Engineer: The target is a bacterial Spermatogenesis-associated protein 20-like TRX domain-containing protein.

Target sequence: MRKFFIFLLMGILVNLMGSEIKWAKDYNEGIKSAQASSKPVLFVSSRHSCKYCVVLDETTFKDKRVIEELNKSFVSIISYSDENDYMPRELWQPGTPAIWFLYSKGEPMFQPLMGAIDPENFLKALAIVKEEFTKGKK

Starting minibinder sequence: GYSVRRYQDGDEKLLQIVYLDPDHPNPILGYVMFFFYYPADEELSEEQQRQAEAALRFVRALQ

Analyst: Every structure and outcome here is predicted, and none is measured.

Engineer: For the first step, would Y19N in the binder be a gain or a loss for binding?

Analyst: A predicted loss, so the starting design stays as the reference. The tyrosine, on the binder's second strand, only grazes target N121. With asparagine, the complex has no reliable modelled arrangement, which leaves the cause uncertain. The aromatic ring may support the binder's own fold.

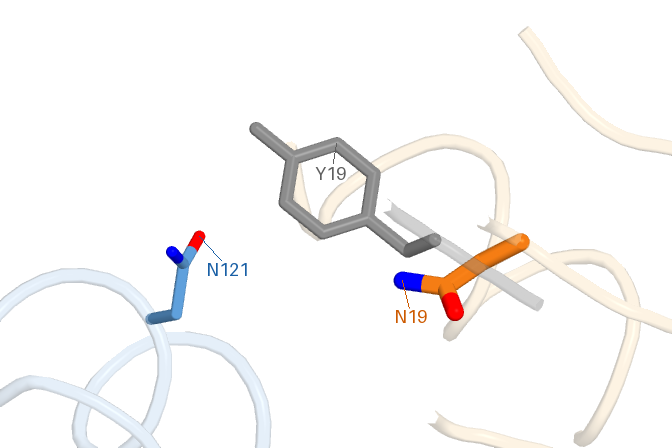
Y19N beside target N121, with the old side chain in gray, the new one in orange and the target in blue. These views use one predicted model apiece and draw its polar contacts as dashes; a bond that most other predictions lack is treated as absent in the text.

Engineer: What's the verdict on A54I?

Analyst: Favourable: predicted binding improves greatly, and this becomes the reference. The alanine, in the binder's helix, touches target F110. Isoleucine keeps that contact and reaches target E132, probably filling space that a methyl group leaves open. Nearby, binder R50 gains a hydrogen bond to the target's M109 backbone, and binder R57 forms a salt bridge with target E131. These gains appear to outweigh R57 approaching the like charge of target K135, and binder F34 and Q51 losing their packing against target Q111.

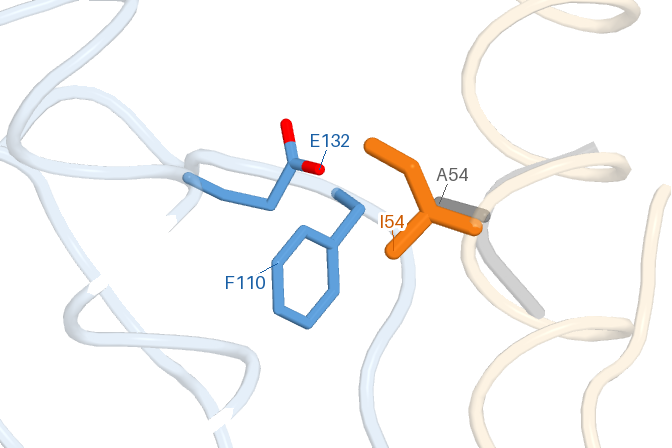
A54I with target F110 and E132.

Engineer: Choose one label for L29Y+V32M: beneficial, detrimental, or neutral.

Analyst: Detrimental, by a wide predicted margin. In a binder loop, L29 nestles against target V55, T59, A116 and D118. Tyrosine trades the T59 packing for a hydrogen bond and adds target I117. On the third strand, methionine keeps valine's partners, target L113 and I117. Binder H24 and M33 lose some packing, so extra bulk may shift the fit, but this step cannot separate the two edits.

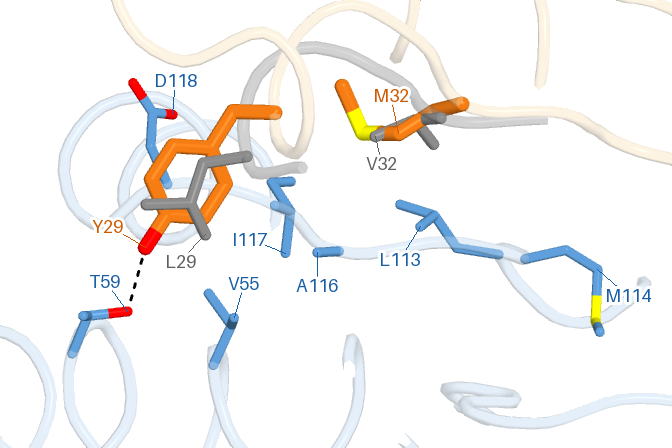
L29Y+V32M among target V55, T59, L113, A116, I117 and D118.

Engineer: Assess whether A55V damages binding to the target.

Analyst: It doesn't; modelled binding improves, and A55V joins A54I in the reference. Alanine at this helix position has no lasting contact, whereas valine reaches target F110. Covering more of that ring with a nonpolar side chain is the likely benefit. Binder Q51 also gains packing against target M109, while binder M33 loses its packing against target M114.

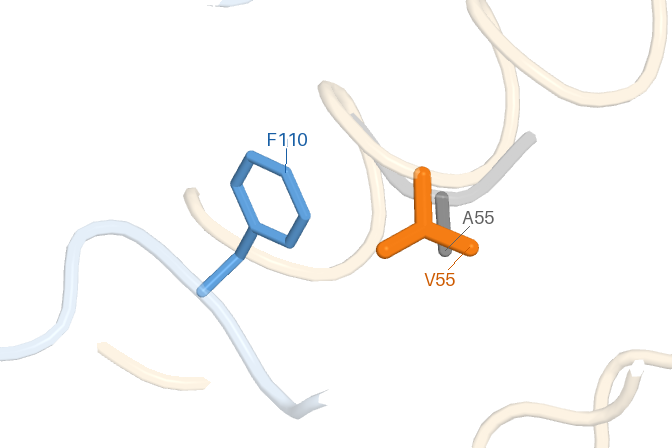
A55V next to target F110.

Engineer: Would F35Y+Q63Y be a gain or a loss?

Analyst: A large loss in predicted binding. On the third strand, binder Y35 keeps the backbone hydrogen bond to target Q111 but gives up phenylalanine's contact with target M114. The binder's last residue, 63, has no consistent partner before or after. A hydroxyl may be poorly suited to the spot beside that methionine, though neither edit is tested alone.

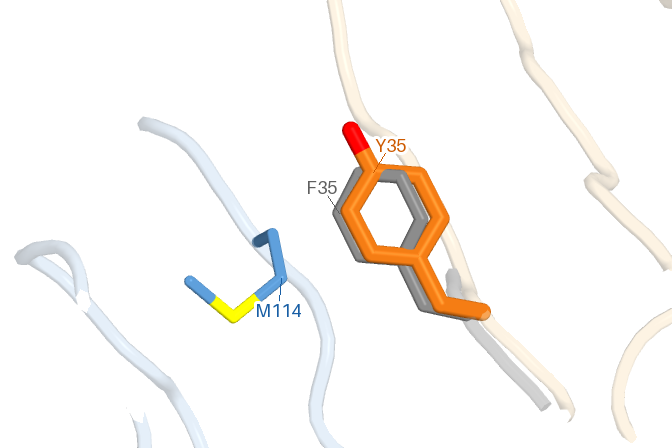
F35Y with target M114.

Engineer: What's the verdict on M33P?

Analyst: Unfavourable, with much weaker binding expected. Binder M33, on the third strand, pairs its backbone with that of target M114. Proline lacks an amide hydrogen and fits poorly in a paired strand, which plausibly explains why that hydrogen bond disappears. The preceding binder loop also rearranges its contacts: H24 leaves target D118, and N26 bonds to the target's A116 backbone.

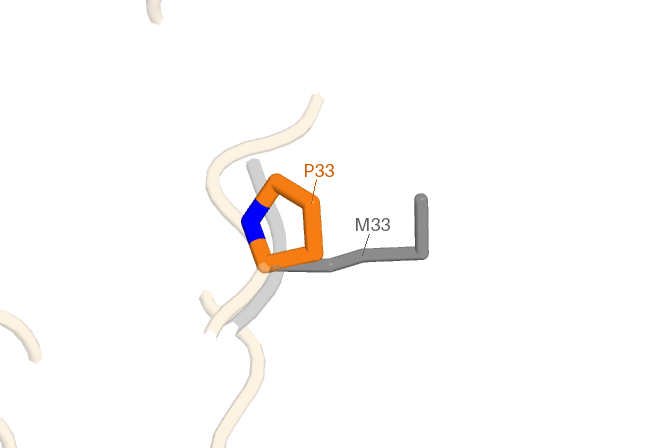
M33P, with the old binder laid onto the new pose and no target residue close enough to draw.

Engineer: Is F34V beneficial, detrimental, or neutral?

Analyst: Strongly detrimental in the predictions. The ring of binder F34, on the same strand, lies against target P112 and L113, and valine reaches only L113. Binder F35 and Q51 also lose their hydrogen bonds to target Q111. Valine generally suits strands, but it seems too small to keep this one seated.

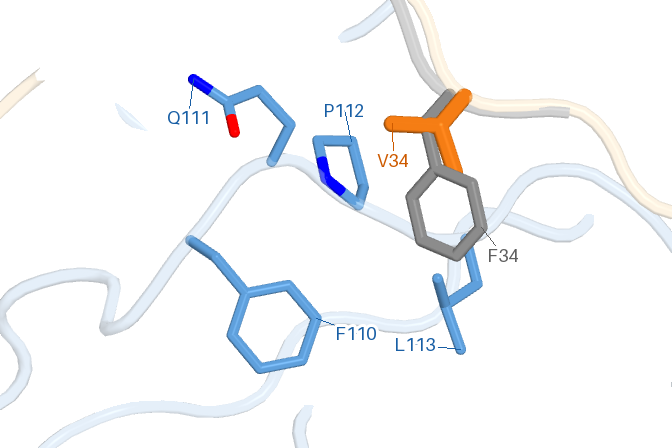
F34V facing target F110, Q111, P112 and L113.

Engineer: Assess whether Q51I damages binding.

Analyst: It does; computed binding suffers badly. From the helix, binder Q51 rests against target M109 and F110 and hydrogen-bonds to the target's Q111 backbone. Isoleucine retains only F110, and binder F35 loses its bond to Q111 too. A shorter, wholly nonpolar side chain probably serves this exposed stretch of target backbone poorly.

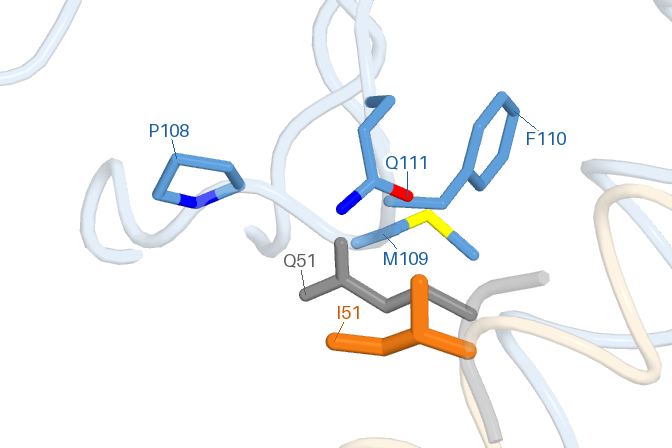
Q51I with target P108, M109, F110 and Q111.

Engineer: Would Q51R be a gain or a loss?

Analyst: Neither one; predicted binding is about the same, and the reference keeps glutamine. Arginine preserves the packing against target M109 and F110 and bonds to the backbone of target P108 instead. Binder F35 again loses its bond to target Q111, so that loss alone is unlikely to explain the isoleucine result. What glutamine and arginine share is reach and a polar tip.

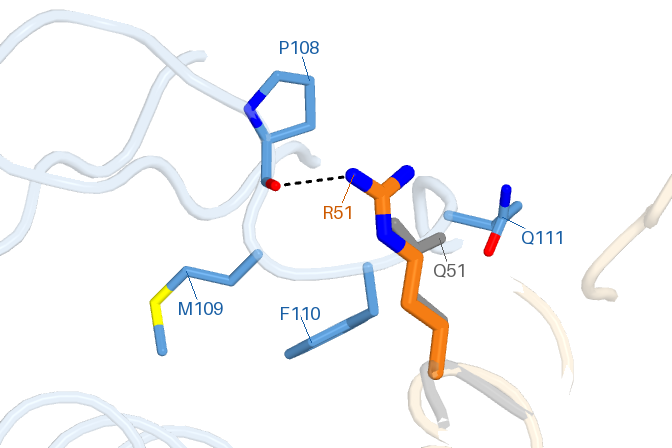
Q51R with target P108, M109, F110 and Q111.

Engineer: What's the verdict on F58I+L62F?

Analyst: Favourable: binding is predicted to improve, and both edits enter the reference. At helix position 58, isoleucine keeps target A125 and I128 and exchanges L113 and I117 for F110. In the binder's tail, phenylalanine at 62 keeps target N121, leaves K124 and picks up I117 and A125. New backbone hydrogen bonds link binder L29 to target D118 and binder Q63 to target N121. The pair seems to cover this largely nonpolar surface better, though this step credits neither edit alone.

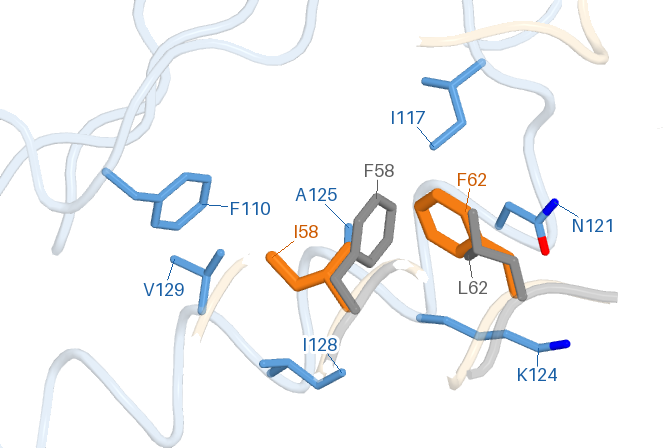
F58I+L62F against target F110, I117, N121, K124, A125 and I128.

Engineer: Choose a label for Y19F: beneficial, detrimental, or neutral.

Analyst: Neutral, as modelled, so tyrosine stays. Phenylalanine brushes target N121 just as lightly, and the backbone bond between binder L29 and target D118 drops out at no evident cost. Set beside Y19N, this suggests that the ring matters and the hydroxyl is dispensable.

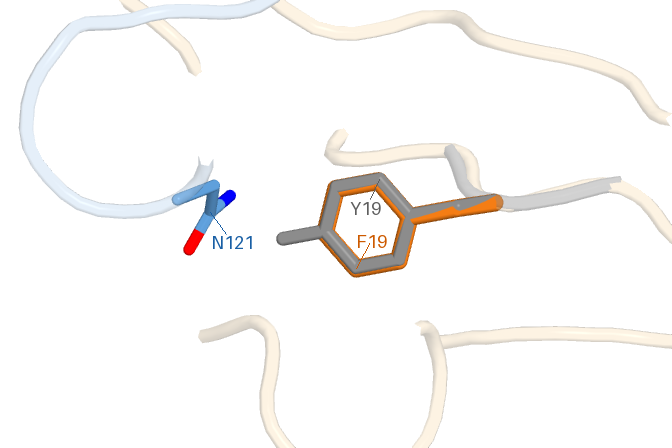
Y19F near target N121.

Engineer: Does M33E+I58L damage binding?

Analyst: It doesn't; predicted binding is stable, and the reference stands. Glutamate at binder position 33 keeps the backbone pairing with target M114 that proline loses, so the main chain appears to be what counts there. Leucine at 58 meets the same target residues as isoleucine: F110, A125 and I128.

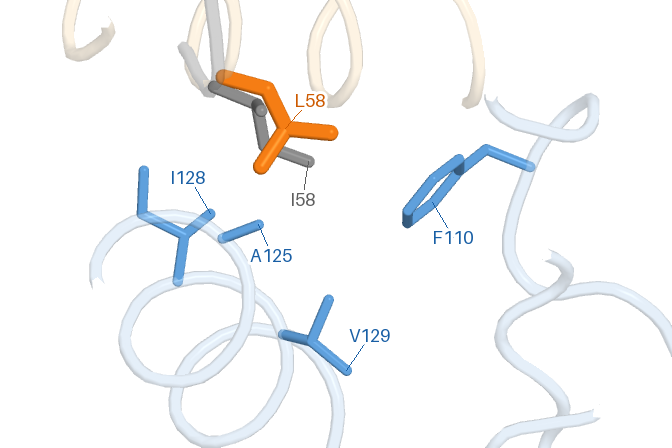
I58L with target F110, A125, I128 and V129.

Engineer: Would going back with F62L be a gain or a loss?

Analyst: Neither one in the predictions, and the reference retains F62. Leucine still touches target N121 but loses I117 and A125. Since undoing this edit costs so little, the earlier gain from F58I+L62F probably comes mostly from F58I.

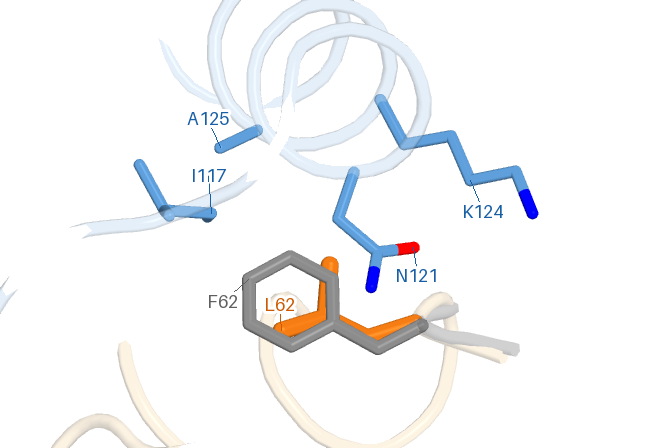
F62L with target I117, N121, K124 and A125.

Engineer: What's the verdict on I28W+L29K?

Analyst: Unfavourable, with weaker computed binding. In the binder loop, I28 spans target K51, Y52 and V55, while tryptophan touches only Y52. Lysine at 29 stays against target V55 and D118 but loses T59, A116, I117 and the backbone bond to D118. A bulky ring and a charge may each fit this mostly nonpolar patch poorly, and their shares are unresolved.

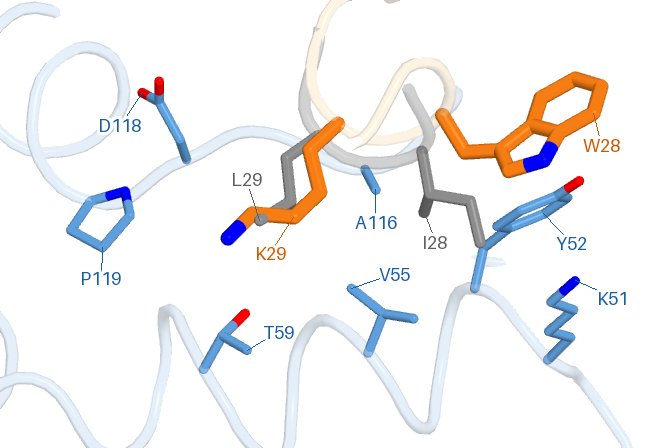
I28W+L29K among target K51, Y52, V55, T59, A116 and D118.

Engineer: Is Y31R beneficial, detrimental, or neutral?

Analyst: Neutral for predicted binding, and it isn't carried forward. Either residue at this third-strand position only skims target M114, G115 and A116, which may be why such different chemistry is tolerated. Binder L29 loses its contact with target I117 and its backbone bond to target D118, without an apparent penalty.

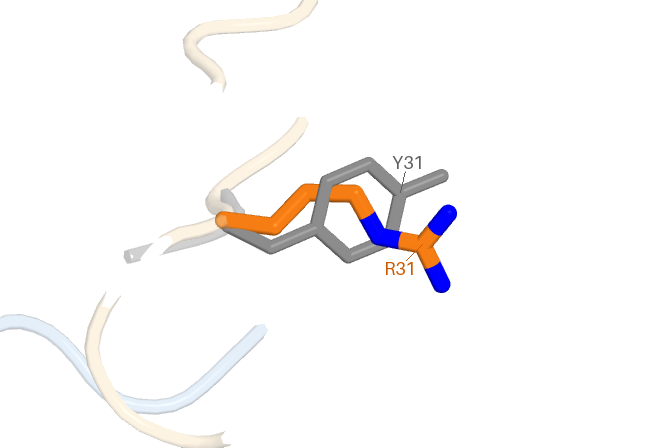
Y31R, with no target residue near enough to be shown.

Engineer: Assess whether L29Y on its own damages binding.

Analyst: It does; modelled binding falls sharply. Tyrosine again hydrogen-bonds to target T59, but loses leucine's packing there and the backbone bond to target D118. Binder Q51 also loses its bond to target Q111. Neutral variants shed each of those bonds too, so the ring's poor fit is the likelier cause. This edit could account for the L29Y+V32M result, though V32M remains untested alone.

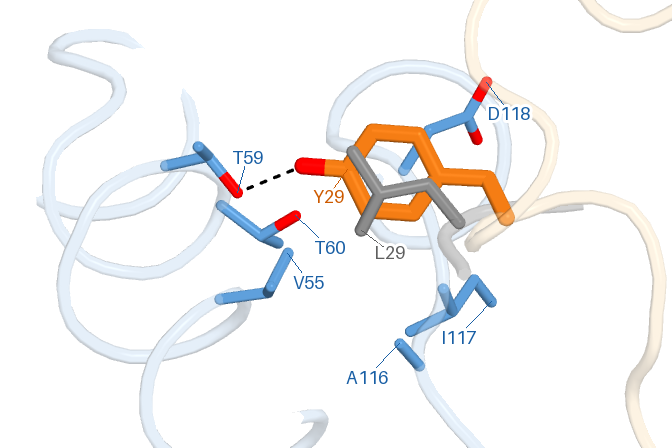
L29Y with target V55, T59, T60, A116, I117 and D118.

Engineer: Would L29V+F62T be a gain or a loss?

Analyst: A large predicted loss. Valine at binder position 29 no longer reaches target T59 or A116 and lacks the backbone bond to D118. Threonine at 62 keeps only target N121. Hydrogen bonds from binder F35, Q51 and Q63 go as well. The tolerance of F62L points toward position 29, but threonine is smaller and more polar than leucine, so either edit may contribute.

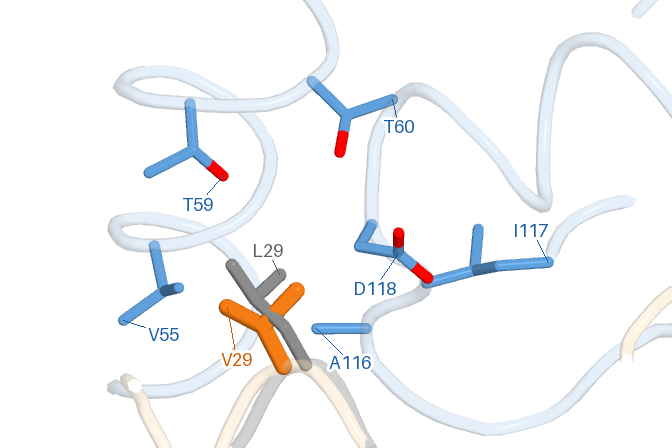
L29V with target V55, T59, T60, A116, I117 and D118.

Engineer: What's the verdict on R57N+Q63R?

Analyst: Neutral. Expected binding is essentially unchanged, so the reference holds. In the binder's helix, asparagine gives up arginine's salt bridges with target E131 and E132 and most of its contact with I128, but escapes the like charge of target K135. At the tail, arginine gains a salt bridge with target D118 while sitting near target K124. These changes may cancel, or each may matter little.

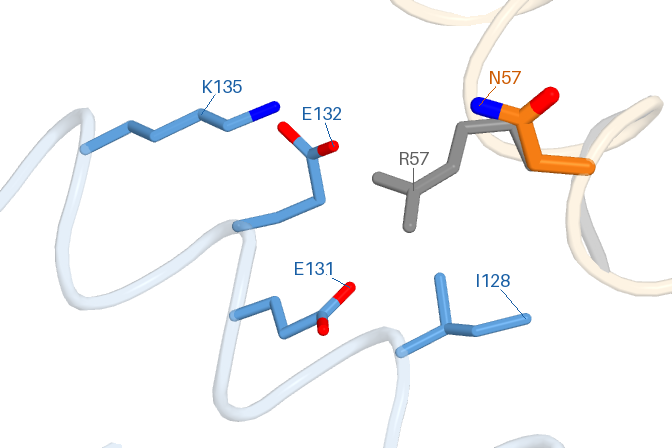
R57N with target I128, E131, E132 and K135.

Engineer: Choose one label for I54V: beneficial, detrimental, or neutral.

Analyst: Neutral in the predictions, and isoleucine stays. Valine keeps the contacts with both target F110 and E132, whereas alanine reaches only F110. A branched nonpolar side chain of either size seems sufficient at this helix position.

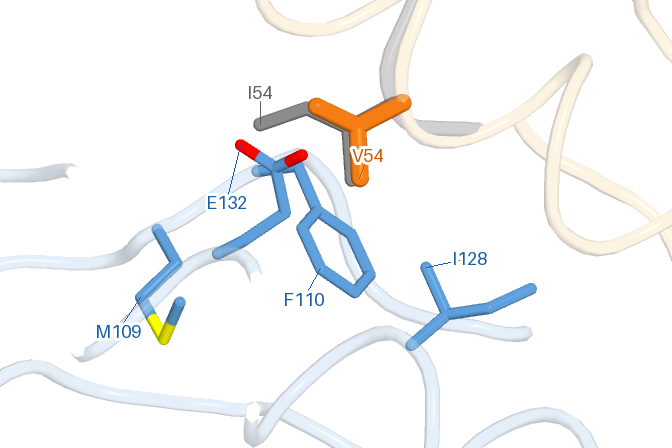
I54V with target M109, F110, I128 and E132.

Engineer: Which design ranks best overall?

Analyst: The one carrying A54I+A55V+F58I+L62F. It is predicted to bind far better than the start, and its interface is modelled with confidence.

Its sequence is: GYSVRRYQDGDEKLLQIVYLDPDHPNPILGYVMFFFYYPADEELSEEQQRQAEIVLRIVRAFQ

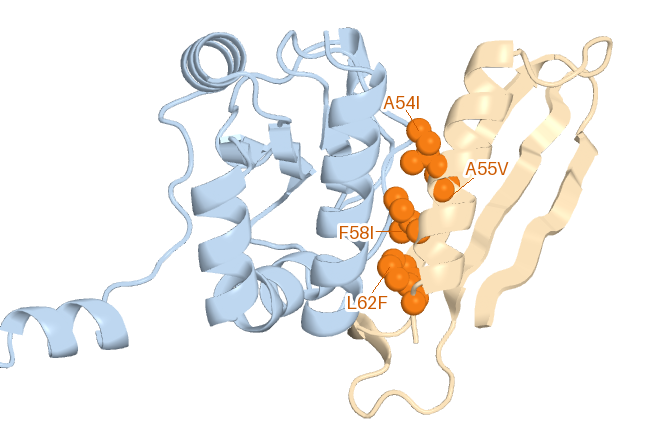
The whole final complex, with the target in pale blue, the binder in pale orange and the side chains that differ from the start as orange spheres.

Engineer: What does this target want from a binder?

Analyst: The predictions favour aliphatic side chains gathered around target F110: isoleucine or valine at binder position 54, valine at 55, and isoleucine or leucine at 58. Beside them, position 51 does best with a long side chain whose polar tip reaches the target's backbone, such as glutamine or arginine.

Along the binder's third strand, they favour a backbone at 33 that can pair with target M114, phenylalanine at 34 against target P112 and L113, and probably phenylalanine at 35. In the loop, leucine at 29 fits best between target V55, T59 and A116, with weaker evidence for isoleucine at 28. An aromatic ring is preferred at binder position 19 despite its scant contact. Positions 31, 57 and 63 look more permissive, and 62 accepts leucine or phenylalanine.

The predictions argue against proline at binder position 33, tyrosine at 29, isoleucine at 51, valine at 34, asparagine at 19, and leaving 54 or 55 as small as alanine. Overall, they reward close nonpolar fit and intact strand pairing more consistently than an added hydrogen bond or salt bridge.